# Binding an exposed strand of a Streptomyces acetyltransferase

An exposed β-strand poses a double chemical problem. Its backbone needs hydrogen-bond partners in the proper register, while the side chains around it, here a mix of aromatic, aliphatic and charged groups, need neighbours that make up for the water they lose. The target is a GNAT family N-acetyltransferase from Streptomyces, and the binder is a 72-residue minibinder that lays its second strand alongside a strand of the target.

Target sequence: MRVPHPTRAFWCERITYRTMDADDVADVARYAVSAPAEAIRRIRADVRELAHALPPIERHRALSWVDGGGCVGAIGALHRGEACGFSLSHRGRWTEWSVRPYLEFRVDGGSLIPVLGSACGPC

Starting binder sequence: MARLAVFVLGQLYIFLAESPTPAQAREILDSFIELFPDEEILVDAENSPIAERVAEEYRRKYGRVKRLFKQR

In silico complex, binder last:
């Protein structure tokens, strides 16, 4: 059995809830990117779009993350192999963004590699 | 591109295929079932009715196999 060469990529989710309760999902977006900076750039764009319609306290929190150390810290976490996220209340809704590293295996129609038990071993 | 996503013990694995088969999806999931006999395994598929059907089969067959993604 051939061992595919895995790559590390970043799984991005955005979940919007209709209320501040986290069990009534209004919208979901999921996608993968190859670089930490791209994952964070997309969150920053989303947050900036939401921010201009927010009350002052919420807007300040959003812009502080976008323009401050929060997003830099998030990029650093992703480079270390750690997950990151941000959440924001806006007009009675709640949106969560998350990014997590994952191991990506390409399958070309052949058999897949069954050795997936090591969470701490690089390939 | 079809995706089969598996999460176990804090690690996310995603398998990509252009034309997945049920046998390929079962081979992957069987490997996780065997390698992690006592662990909760979260599984979902995207862009593949075939992989989605196999994932649902495993969630029904094994009580410790659950959904990974929140649904609308």
């Amino acid at each position: 059995m051939r061992v595919p060469h895995p790559t590390r990529a970043f799984w991005c989710e955005r979940i919007t809830y209709r209320t501040m309760d986290a069990d009534d999902v209004a919208d979901v977006a999921r996608y993968a990117v190859s670089a930490p900076a791209e994952a964070i750039r997309r969150i920053r764009a989303d947050v900036r779009e939401l921010a201009h319609a927010l009350p002052p306290i919420e807007r300040h929190r959003a812009l502080s993350w976008v323009d401050g150390g929060g997003c830099v810290g998030a990029i650093g976490a992703l480079h270390r192999g750690e997950a990151c996220g941000f959440s924001l209340s806006h007009r009675g809704r709640w949106t969560e963004w998350s990014v997590r590293p994952y191991l990506e295996f390409r399958v070309d129609g052949g058999s897949l590699i069954p050795v997936l038990g090591s969470a701490c071993g690089p390939c | 591109m079809a995706r089969l996503a598996v999460f176990v013990l804090g690690q996310l694995y995603i398998f990509l295929a252009e034309s997945p088969t049920p046998a390929q999806a079962r081979e992957i999931l069987d490997s996780f079932i065997e390698l992690f006999p006592d662990e909760e395994i979260l599984v979902d598929a995207e862009n593949s009715p075939i992989a989605e059907r196999v994932a649902e089969e495993y969630r029904r067959k094994y009580g410790r196999v659950k959904r990974l993604f929140k649904q609308r």

Every structure described here, and every gain, loss or lack of change, is a computational estimate rather than a measurement. Each variant is made from, and compared with, the current lead: the best design so far, initially the starting binder. All replacements are in the binder.

## The helix face and the third strand

Can I order F32->L without worrying about losing predicted binding? No, binding likely drops. F32, on the binder's first helix, rests against target L116, and with leucine there the binder has no reliable placement. Leucine is still hydrophobic, so the size or flat shape of the ring may be what matters.

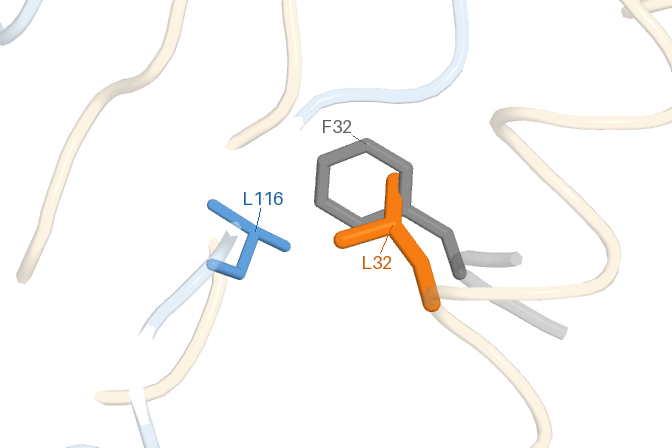
F32->L beside target L116, with the old side chain in gray, the new one in orange and the target's residues in blue. The close-ups each come from a single predicted structure, whose polar contacts are dashed; the discussion ignores those that don't recur across predictions.

Which direction does the modelled affinity move with E46->R? Downward. E46, on the binder's third strand, only grazes target W11 and R30. Arginine finds no lasting contact, and the binder sits differently on the target. A positive charge near target R30 may be unfavorable, although such faint contacts leave the cause uncertain.

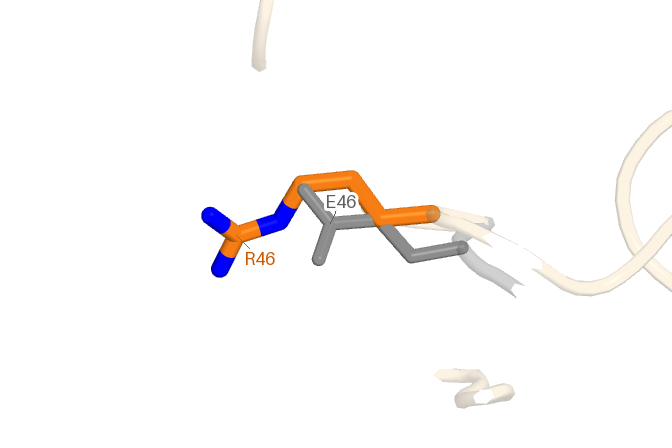
E46->R, with the old binder laid onto the new pose and no target residue near enough to draw.

## The tail loop and the paired strand

Is F69->D something I'd regret ordering, going by the predictions? Probably; computed binding gets far worse. F69, in the binder's tail loop, lies against target W11 and R30, whose flat side-chain groups suit an aromatic partner. Aspartate leaves no dependable bound arrangement. It could in principle attract R30, but presumably cannot replace the ring's broad surface.

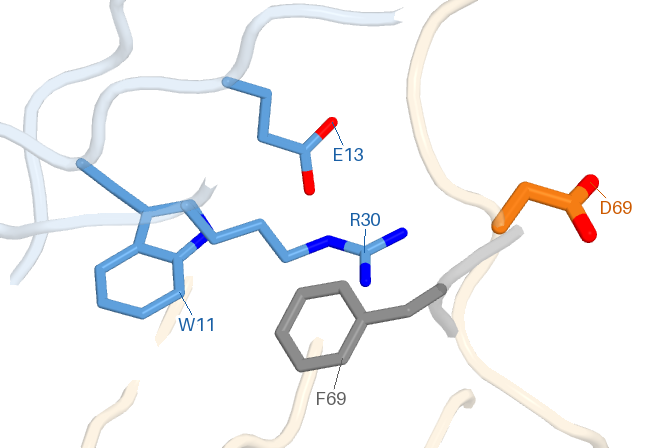
F69->D near target W11, E13 and R30, with the variant laid onto the earlier design's pose.

Can you predict the direction in which L16->I shifts affinity? Downward; affinity likely drops a long way. Binder L16 hydrogen-bonds through its backbone to target F105 and V107, while its side chain meets target E104 and R106. With isoleucine, the complex cannot be modelled with confidence. The two residues are isomers, which points to shape, but the contacts do not explain so large a loss.

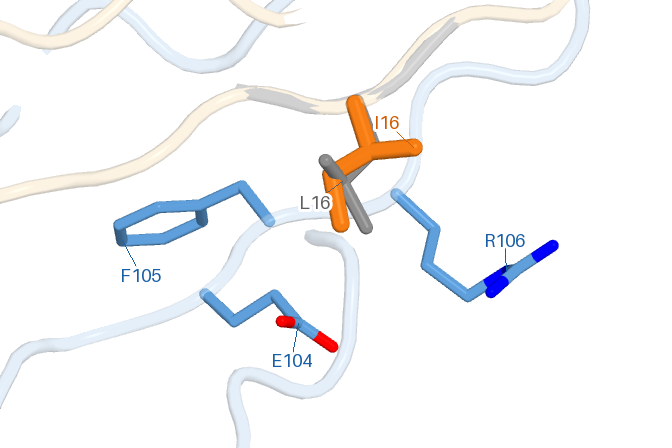
L16->I near target E104, F105 and R106, with the variant overlaid on the earlier design's pose.

Can I order F69->K and expect to keep binding? No, binding likely falls sharply. The ring that lay against target W11 and R30 is gone, and the binder's position becomes uncertain. Since both an acid and a base fare badly here, loss of aromatic packing is a likelier cause than the sign of the charge.

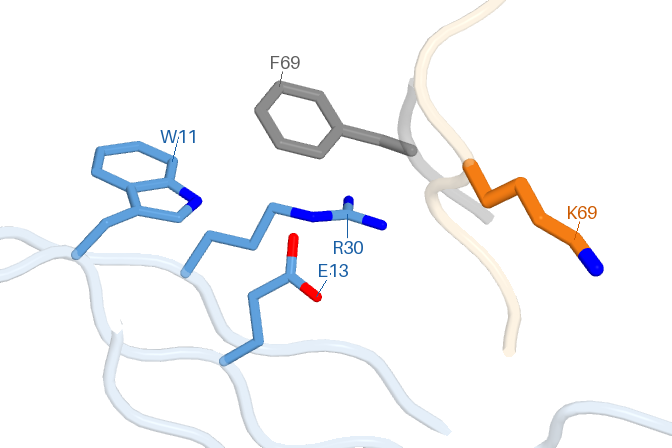
F69->K with target W11, E13 and R30.

## The first strand and the helix

Which way does the computed affinity move with F7->E? Upward. F7, on the binder's first strand, leans against target R100, whereas glutamate forms a salt bridge with it. Pairing with the arginine's charge appears to be worth more here than covering it with a ring. The gain comes even though binder Q24 loses its hydrogen bond to the backbone of target G110. This variant becomes the current lead, and E7 is carried forward.

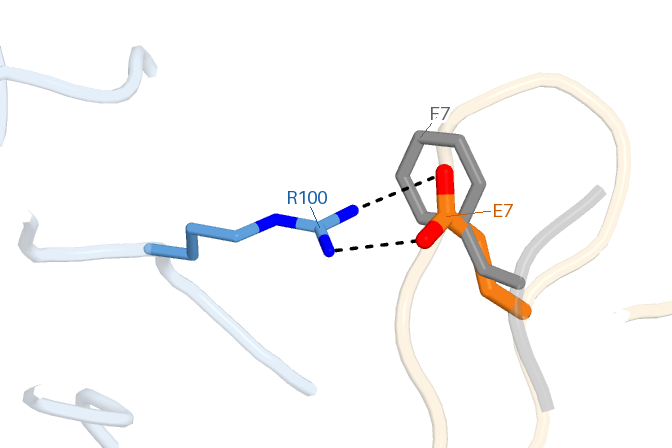
F7->E with target R100.

Is S31->A something I'd regret ordering, as far as predicted binding goes? Not really; it is expected to stay about the same. Serine and alanine at this helix position both just brush target I113 and L116, so the hydroxyl seems to contribute little. Binder E27 picks up contact with target S111 to no clear benefit, and the current lead keeps S31.

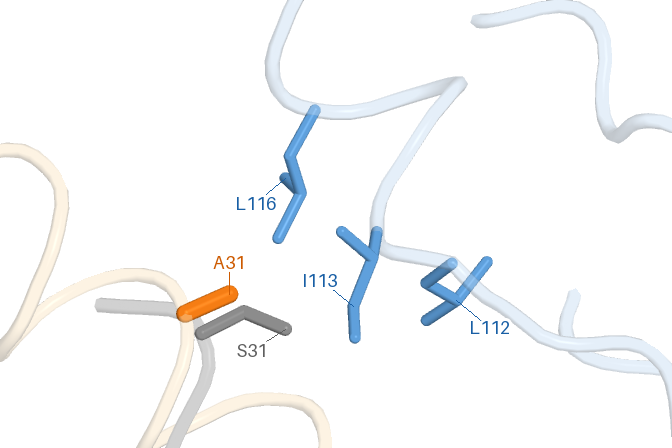
S31->A with target L112, I113 and L116.

In which direction would you predict F32->M shifts affinity? Downward; affinity likely drops. Methionine does not maintain the contact that binder F32 makes with target L116. Together with the leucine result, this suggests that hydrophobicity alone is not enough, and that the rigid ring either reaches L116 better or helps hold the helix in place.

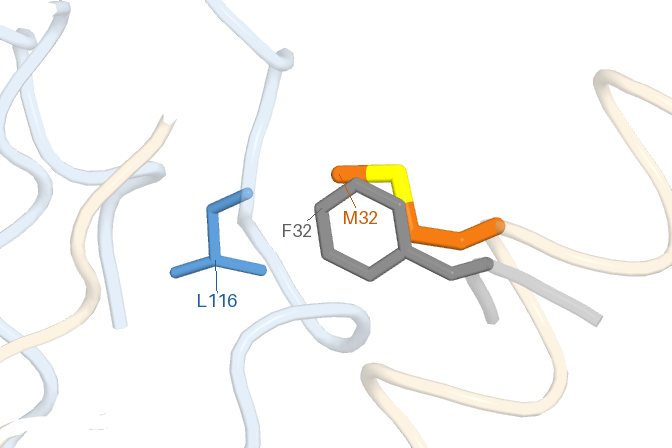
F32->M with target L116.

Can I order Q24->R without risking predicted binding? No, binding likely drops steeply. In the current lead, helix residue Q24 only skims target V107 and G109, yet the arginine variant has no convincing bound position. A longer, charged side chain may fit poorly beside this target loop, though the light contacts do not account for the size of the effect.

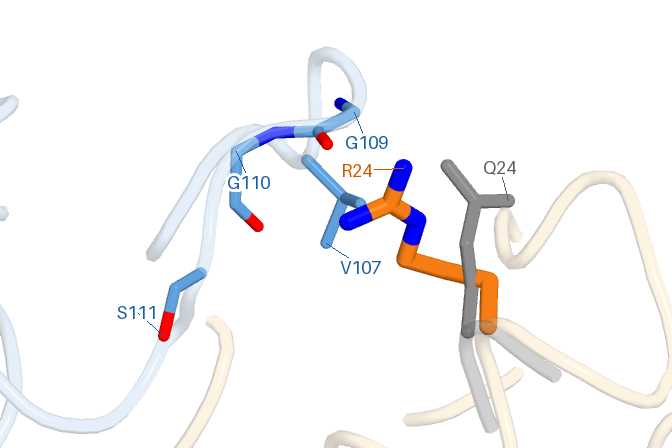
Q24->R near target V107, G109, G110 and S111, with the variant laid onto the earlier design's pose.

## The paired strand and the binder's C-terminus

Which direction does the modelled affinity move with L16->R and E27->T together? Nowhere; it stays roughly put. Binder R16 keeps the backbone bonds to target F105 and V107 and the contact with target E104. It adds a salt bridge to E104, but also brings its charge close to target R106.

On the helix, T27 gives up the hydrogen bond from E27 to target S111 and only grazes target L112, while binder E18 gains a backbone hydrogen bond with target D108. These gains and losses may cancel, but their effects cannot be separated. Neither replacement is kept.

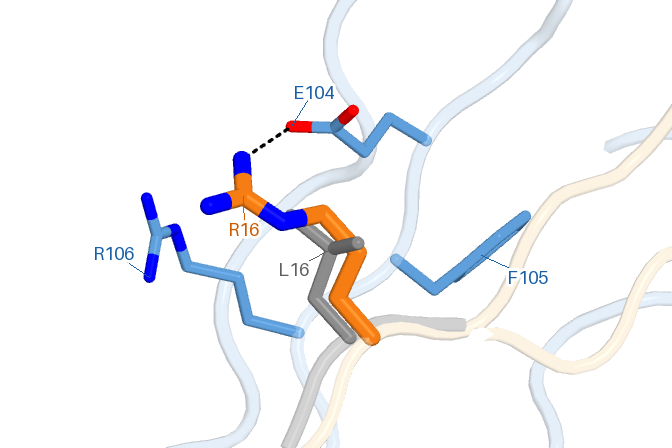
L16->R with target E104, F105 and R106.

Is L16->V with K70->P a pair I'd regret ordering, going by the predictions? Probably; computed binding gets much worse. Binder V16 preserves the strand pairing and touches target R106 as well as E104. In the tail loop, P70 retains lysine's contact with target I15 and its backbone hydrogen bond with target R30, but loses the hydrogen bond to target Y17. That loss, or proline's constraint on the backbone, could be responsible, although this variant alone cannot assign blame. The current lead stands.

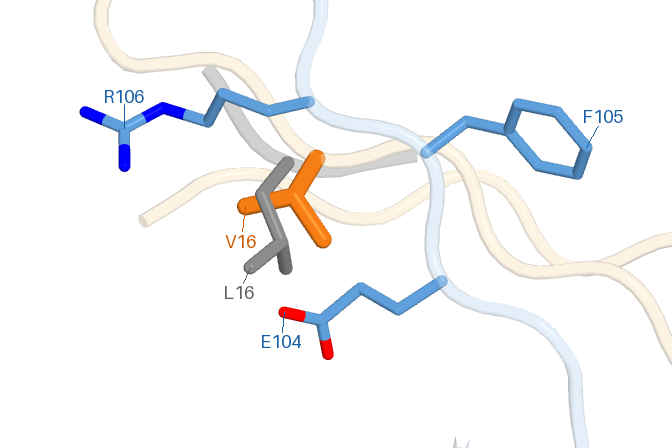
L16->V, made alongside K70->P, with target E104, F105 and R106.

Can you predict how R72->Y shifts affinity? Downward; affinity likely drops by a wide margin. R72, the binder's terminal residue, hydrogen-bonds to the backbone of target A26 but sits near the like charge of target R18. Tyrosine removes that repulsion, yet no trustworthy complex emerges. A bulky, rigid ring may be hard to accommodate here.

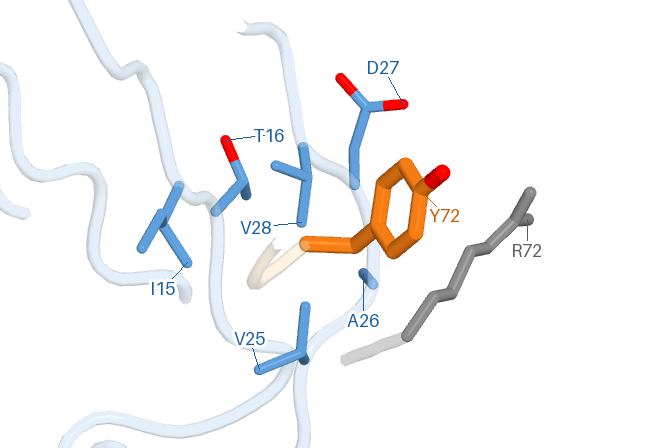
R72->Y near target I15, T16 and V25 through V28, with the variant overlaid on the earlier design's pose.

Can I order L16->V with R72->A without worrying about losing predicted binding? Yes, binding is expected to improve. Binder V16 keeps the backbone bonds to target F105 and V107 and lies against both E104 and R106, where leucine in the current lead meets only E104. A72 loses the bond to target A26, avoids the charge of target R18 and lightly touches target V25.

Valine's preference for strands and relief of repulsion are both plausible contributors. Because valine and isoleucine both branch at the β-carbon, branching alone is unlikely to explain the L16->I result. Suspicion for the earlier pair's loss also shifts toward K70->P. This variant becomes the current lead, carrying E7, V16 and A72.

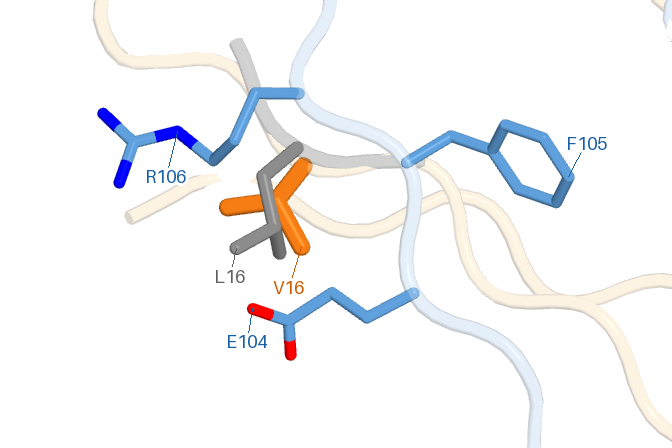
L16->V, made alongside R72->A, with target E104, F105 and R106.

Which way does the computed affinity move with I14->R? Far downward. Binder I14 sits in the middle of the paired strand, with backbone bonds to target L103 and F105 and its side chain against target W11 and Y102. The arginine variant cannot be placed reliably. The likely cost is that of putting a long, charged group where a compact hydrophobic one covers aromatic rings.

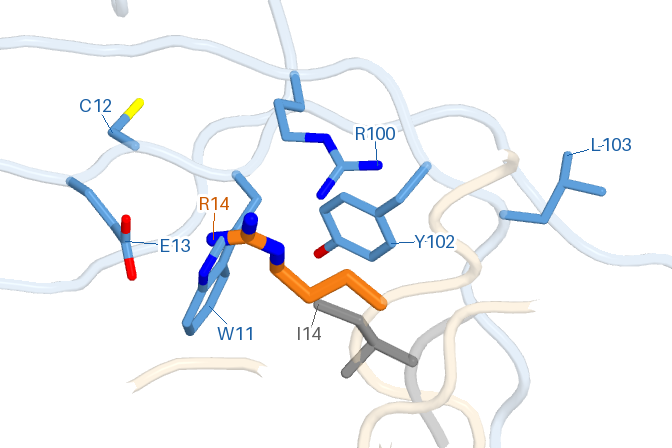
I14->R near target W11, E13, R100, Y102 and L103, with the variant laid onto the earlier design's pose.

## The rim of the interface

Is Q24->E something I'd regret ordering, in terms of predicted binding? Probably; it is expected to get worse. Binder Q24 makes glancing contact with target V107 and G110, and glutamate does much the same while also brushing G109. The contacts reveal no clear cause. One possibility is that glutamate, unlike glutamine, cannot donate a side-chain hydrogen bond to the loop's backbone carbonyls. Arginine can donate one and also fares poorly, so size or neutrality may matter too.

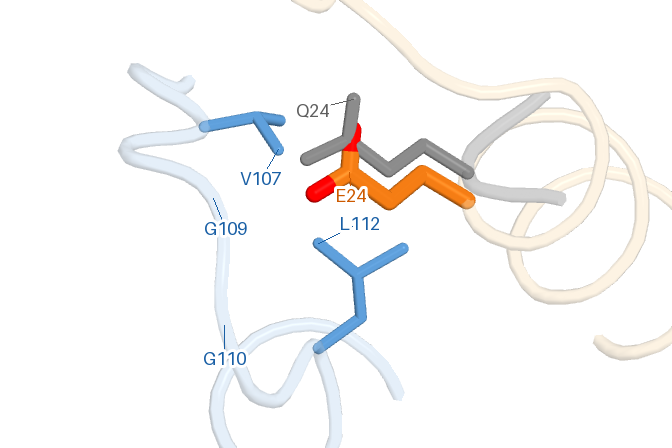
Q24->E with target V107, G109, G110 and L112.

In which direction would you predict L35->E shifts affinity? Upward; affinity likely rises. Leucine and glutamate at this helix position both rest against target L116, and no new salt bridge or hydrogen bond explains the gain. Glutamate's methylene groups may preserve the packing while its carboxylate faces water. E35 joins E7, V16 and A72 in the current lead.

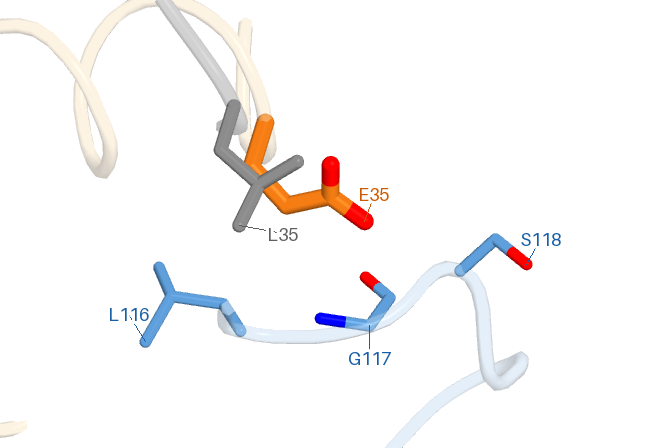
L35->E with target L116, G117 and S118.

Can I order A72->R and expect to keep binding? Yes, predicted binding holds about steady. Binder A72 only grazes target V25 and V28, and the restored arginine again lies near target R18. That like-charge approach seems to cost little, which hints that V16 mattered more in the earlier paired gain, although the background now includes E35. The current lead keeps A72.

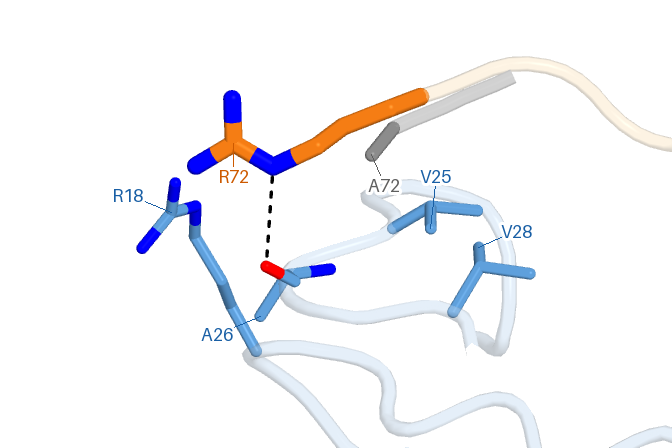
A72->R with target R18, V25, A26 and V28.

## The interface as a whole

The best design overall carries F7->E, L16->V, L35->E and R72->A. It is predicted to bind far better than the starting binder, and its interface is modelled with confidence.

Its sequence: MARLAVEVLGQLYIFVAESPTPAQAREILDSFIEEFPDEEILVDAENSPIAERVAEEYRRKYGRVKRLFKQA

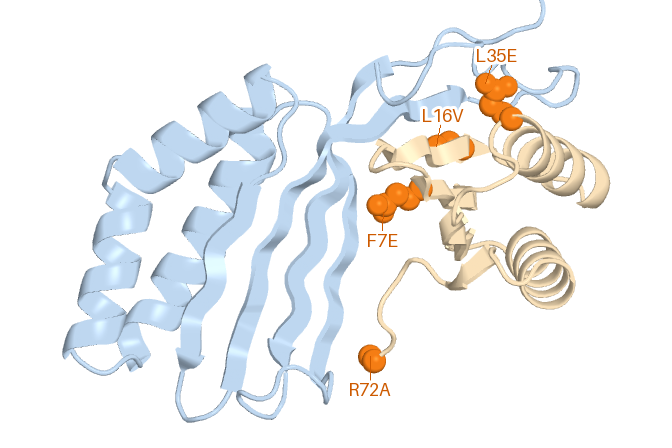
The whole final complex, with the target in pale blue, the binder in pale orange and the side chains that differ from the start as orange spheres.

The predictions favor a binder built around strand pairing, with the backbone of binder L12, I14 and V16 bonded to target L103, F105 and V107. Beside that strand, they favor hydrophobic I14 against target W11 and Y102, and aromatic F69 against target W11 and R30. Binder position 16 is sensitive to shape: valine appears in the best design and arginine is tolerated, though neither is tested alone, while isoleucine fares badly.

Around this core, the predictions favor glutamate at binder position 7 to pair with target R100, and phenylalanine at 32 with glutamate at 35 against target L116. They also favor neutral binder Q24, which in the best design hydrogen-bonds to the backbone of target D108, and probably binder K70, which bonds to target Y17. Binder position 31 accepts serine or alanine, and position 72 accepts alanine or arginine.

In the binder, the predictions argue against charged residues at 24 or 69, arginine at 14 or 46, leucine or methionine at 32, tyrosine at 72 and, less certainly, proline at 70.